User: The target is bacterial small ribosomal subunit protein uS5: MEINRDEFKEVVVNIGRVTKVVKGGRRFRFNALVVVGNKNGLVGFGLGKAKEVPDAIKKAVDDAFKNIIKVNVKGTTIAHDIEHKYNASKILLKPASEGTGVIAGGSARPVIELAGIKDILTKSLGSNNPYNVVRATIDALSRIKA
My starting antibody Fv is: VH: QVQLVQSGAEVKKPGSSVKVSCKASGYDVSLYPMHWVRQAPGQGLEWIGYIDSYDGSTEYNQKFKDKATITADESTNTAYMELSSLRSEDTAVYYCAREQYGLLYWGQGTLVTVSS VL: DIQMTQSPSTLSASVGDRVTITCSASSSIYVVHWYQQKPGKAPKLLIYTTDNLESGVPARFSGSGSGTEFTLTISSLQPDDFATYYCHQSDGGLHTFGQGTKVEVK
Where do they meet?

Expert: The heavy chain covers target strand residues, including Leu47, Lys49 and Tyr86, and helix residues Tyr131 and Arg135. The light chain gathers around Arg143. Binder residues carry H: or L:, target residues have no prefix, and numbering is sequential along each chain. All structures and binding changes here are computed, not measured.

User: Good or bad for binding: H: leucine 31 to valine?

Expert: Very bad, by prediction. H:Leu31 rests against Leu47, while the variant has no reliable pose. Shorter, branched valine may fail to reach that hydrophobic partner.

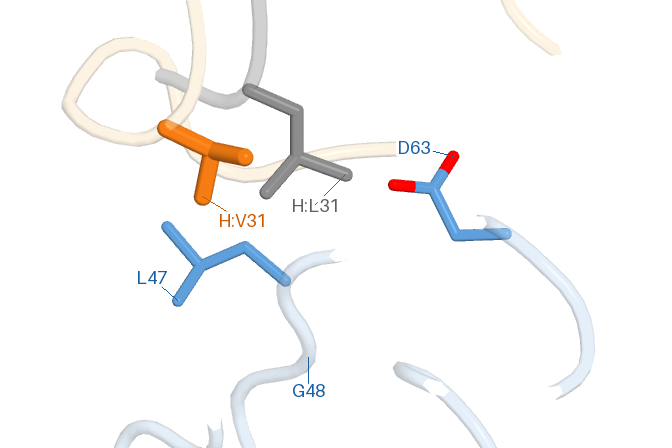
H: leucine 31 to valine near Leu47 and Asp63, with the old side chain gray, the new orange and target residues blue. Dashes in these pictures mark polar contacts in a single prediction; the description keeps to bonds found in a majority of the models.

User: Would L: asparagine 52 to arginine be a step backward?

Expert: No, a predicted step forward. Asparagine makes no lasting contact, whereas arginine lies against Ile69 and hydrogen-bonds to the Lys70 backbone, probably thanks to its length. This becomes the parent sequence.

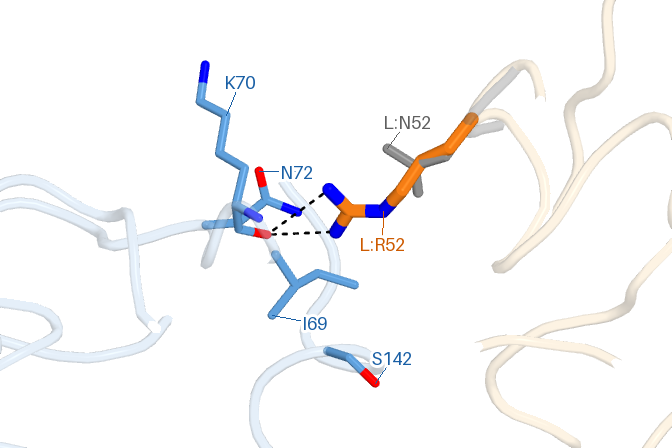
L: asparagine 52 to arginine near Ile69 and Lys70.

User: What would you anticipate from H: proline 33 to phenylalanine?

Expert: A steep predicted decline. Proline sits against Tyr86, and with phenylalanine no dependable pose emerges. The large ring may not fit, or the loop may need proline's rigidity.

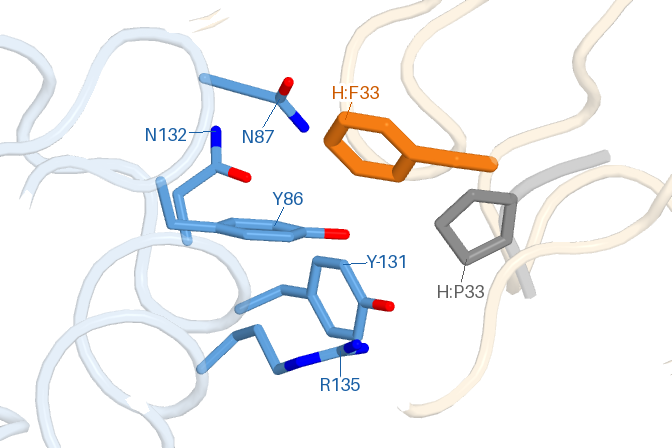
H: proline 33 to phenylalanine near Tyr86 and Arg135.

User: How does L: tyrosine 30 to phenylalanine affect the favourability of binding?

Expert: It goes down sharply in the model. Both rings contact His80, Ile82 and Arg143, although L:Arg52 loses Ile69. The contacts do not explain so large a cost for removing a hydroxyl.

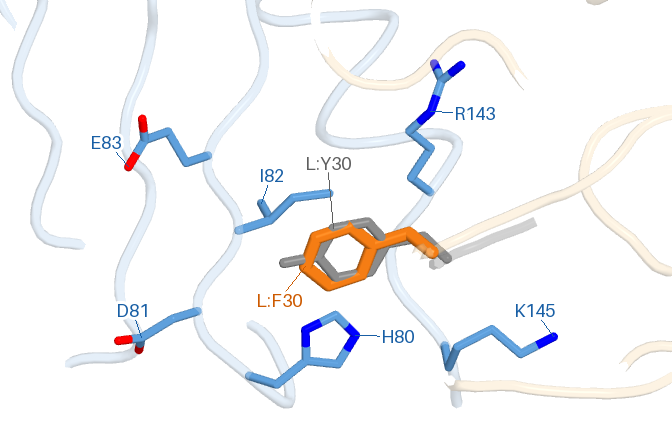
L: tyrosine 30 to phenylalanine near His80, Ile82 and Arg143.

User: My colleague thinks H: serine 30 to threonine with L: serine 90 to isoleucine binds more poorly than the parent sequence. Is that true?

Expert: The prediction agrees, by a wide margin. H:Ser30 hydrogen-bonds to Lys49 and L:Ser90 to Arg143, but the variant cannot be placed reliably. Both replacements add bulk and isoleucine removes a hydroxyl, so either could be responsible.

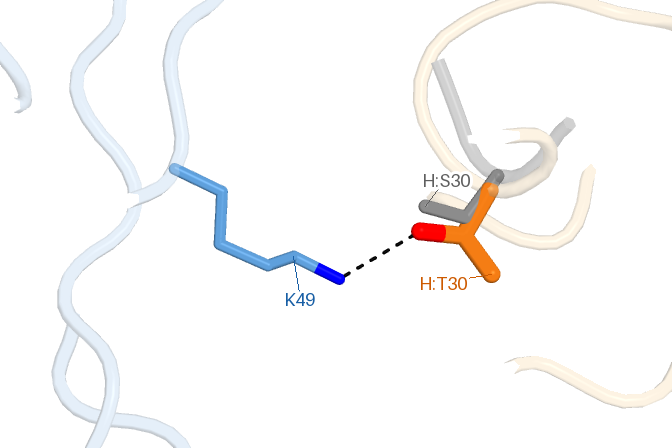
H: serine 30 to threonine near Lys49.

User: Does binding rise after H: leucine 31 to aspartate?

Expert: No, predicted binding falls steeply. Leucine's contact with Leu47 gives way to an uncertain pose. Together with valine, this suggests that the position needs both length and hydrophobicity.

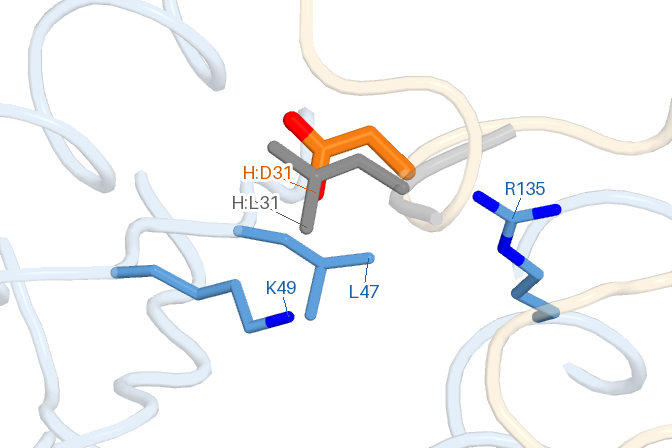
H: leucine 31 to aspartate, laid onto the earlier design's pose, near Leu47, Lys49 and Arg135.

User: Is H: aspartate 52 to proline good or bad?

Expert: Neither, by prediction. Aspartate hydrogen-bonds to Tyr86, Asn87 and Tyr131, while proline simply nestles against the first two. New contacts may compensate: the H:Ser53 backbone bonds to Tyr86, and H:Asp28 forms a salt bridge with Lys49. The parent sequence stays.

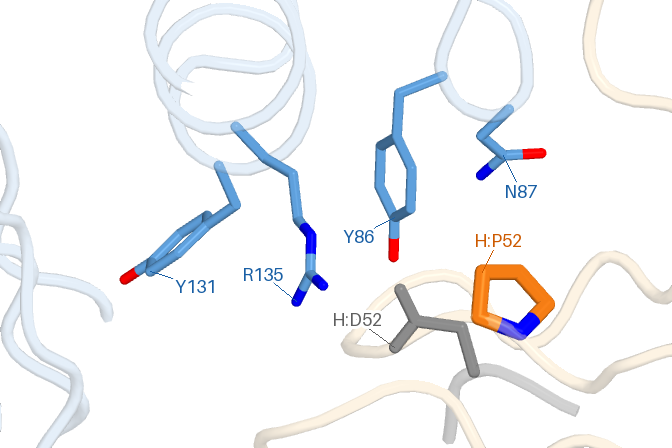
H: aspartate 52 to proline near Tyr86, Asn87 and Tyr131.

User: Would H: tyrosine 54 to phenylalanine set the binder back?

Expert: No, it is predicted to help. The ring keeps Asn31, Leu47 and Tyr131 and adds Lys49, while H:Ser57 gains a hydrogen bond to Asn87. This patch seems to prefer a ring without the hydroxyl. The replacement joins the parent sequence.

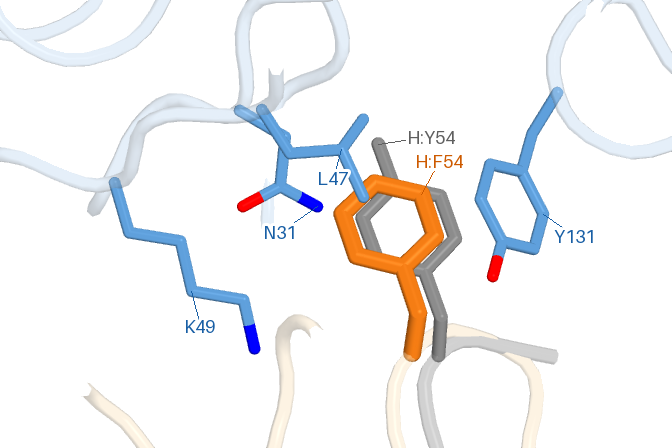
H: tyrosine 54 to phenylalanine near Asn31, Leu47, Lys49 and Tyr131.

User: What should I expect from H: aspartate 55 to leucine?

Expert: A large decline in modelled binding. Aspartate hydrogen-bonds to Asn87 and Asn132. Leucine only leans on Tyr131 and Asn132, and H:Asp52 loses its hold on Tyr131. A polar group is probably needed here.

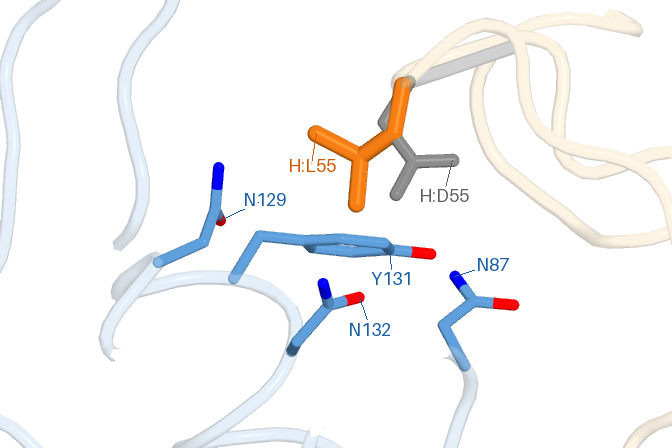
H: aspartate 55 to leucine near Asn87, Tyr131 and Asn132.

User: How is binding affected by H: phenylalanine 54 to tryptophan with H: aspartate 55 to threonine?

Expert: Its computed favourability goes up. Tryptophan offers a broader ring to the same four partners. Threonine gives up Asn132 but keeps the Asn87 hydrogen bond and touches Tyr131, and H:Asp28 pairs with Lys49. Neither replacement can be credited alone, and both enter the parent sequence.

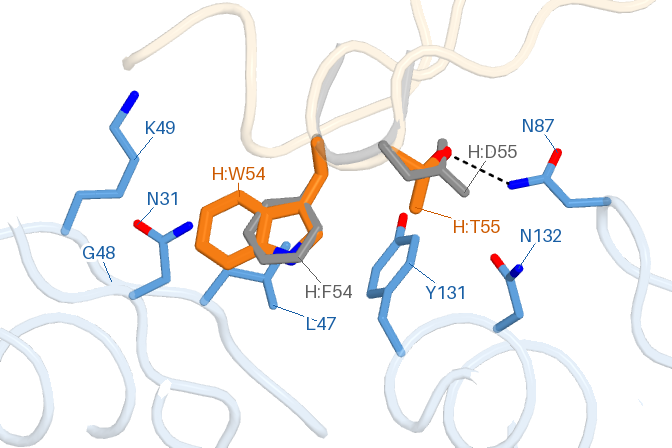
H: phenylalanine 54 to tryptophan and H: aspartate 55 to threonine near Leu47, Asn87 and Tyr131.

User: My colleague expects H: aspartate 52 to methionine to weaken binding. Do you agree?

Expert: Yes, predicted binding is far poorer. Aspartate's hydrogen bonds vanish, methionine touches only Tyr131, and the pose shifts, separating H:Thr55 from Asn87. Since compact proline is tolerated, length may be the trouble more than lost charge.

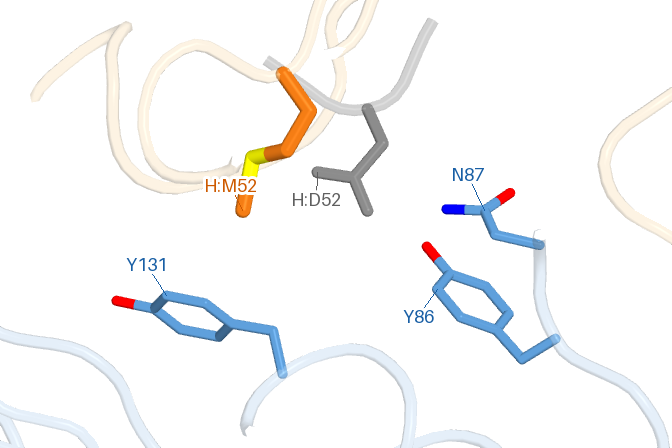
H: aspartate 52 to methionine near Tyr86, Asn87 and Tyr131.

User: Does binding rise with H: tryptophan 54 to tyrosine plus L: aspartate 91 to serine?

Expert: No, it is predicted to fall. Tyrosine loses tryptophan's contact with Lys49, serine cannot replace the salt bridge to Arg143, and L:Tyr30 also loses Arg143. Both replacements may contribute.

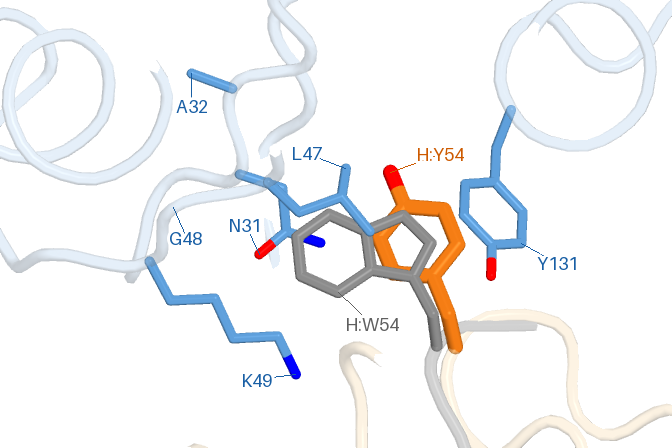
H: tryptophan 54 to tyrosine near Asn31, Leu47, Lys49 and Tyr131.

User: Good or bad: H: glutamate 99 to valine with H: tyrosine 101 to glutamate?

Expert: Bad, the model says. Valine only grazes Arg135, where H:Glu99 forms a salt bridge. H:Tyr101 covers Ile69, Ile138 and Ser142, whereas glutamate just brushes Ile69 and Ser142. A charge probably suits those isoleucines poorly, though the two effects cannot be separated.

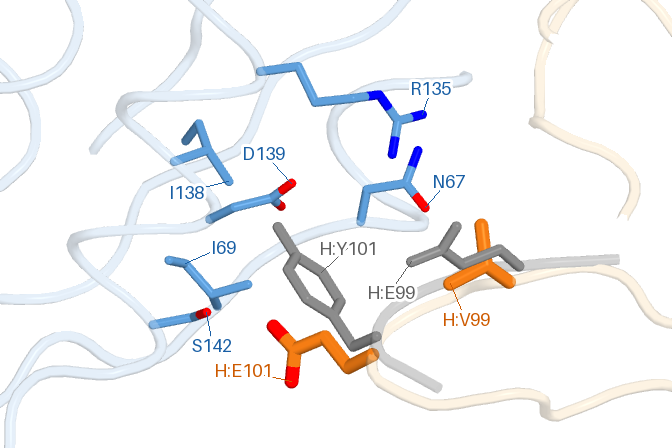
H: glutamate 99 to valine and H: tyrosine 101 to glutamate near Ile69, Arg135, Ile138 and Ser142.

User: Would H: proline 33 to tyrosine be a step backward?

Expert: Yes, predicted binding worsens greatly. Tyrosine trades proline's contacts with Tyr86 and Arg135 for hydrogen bonds to Asn87 and Asn132. The pose shifts, breaking the bonds from H:Tyr32 to Asn67 and H:Asp52 to Tyr86. As with phenylalanine, an aromatic ring seems too bulky.

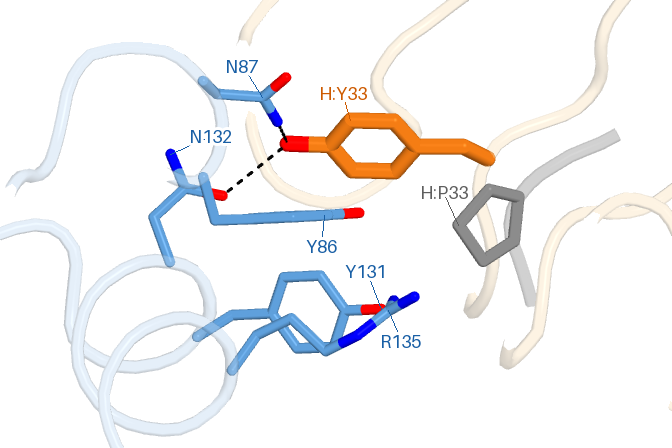
H: proline 33 to tyrosine near Tyr86, Asn87, Asn132 and Arg135.

User: Which design is best overall?

Expert: The one carrying L:Arg52, H:Trp54 and H:Thr55, predicted to bind far better than the start, with a confidently modelled interface: VH: QVQLVQSGAEVKKPGSSVKVSCKASGYDVSLYPMHWVRQAPGQGLEWIGYIDSWTGSTEYNQKFKDKATITADESTNTAYMELSSLRSEDTAVYYCAREQYGLLYWGQGTLVTVSS VL: DIQMTQSPSTLSASVGDRVTITCSASSSIYVVHWYQQKPGKAPKLLIYTTDRLESGVPARFSGSGSGTEFTLTISSLQPDDFATYYCHQSDGGLHTFGQGTKVEVK

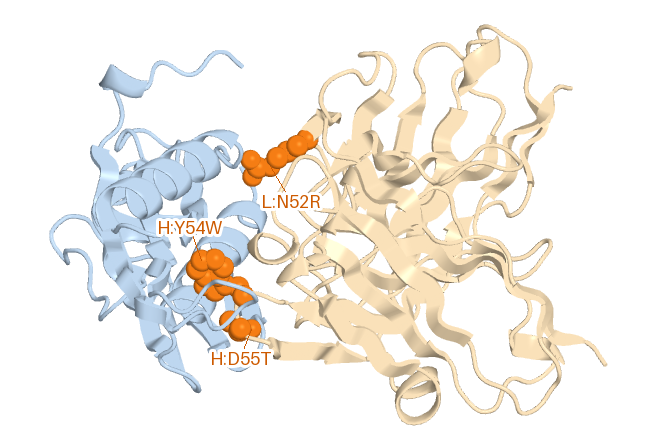
The final complex, with the target pale blue, the binder pale orange and side chains that differ from the start as orange spheres.

User: What does this target want from a binder?

Expert: The predictions favor phenylalanine or tryptophan at H:54 against Leu47 and Tyr131, leucine at H:31, and a long arginine at L:52 reaching the target backbone. Near Tyr86 and Asn87, they favor proline at H:33, a compact residue at H:52 and a small hydrogen-bonding one at H:55. L:Tyr30 is best kept.

On the weaker evidence of paired replacements, they also favor keeping H:Glu99 opposite Arg135, L:Asp91 opposite Arg143, H:Tyr101 on the isoleucines, and the serines at H:30 and L:90. They argue against aromatic rings at H:33, shorter side chains at H:31, and long hydrophobic ones at H:52 or H:55.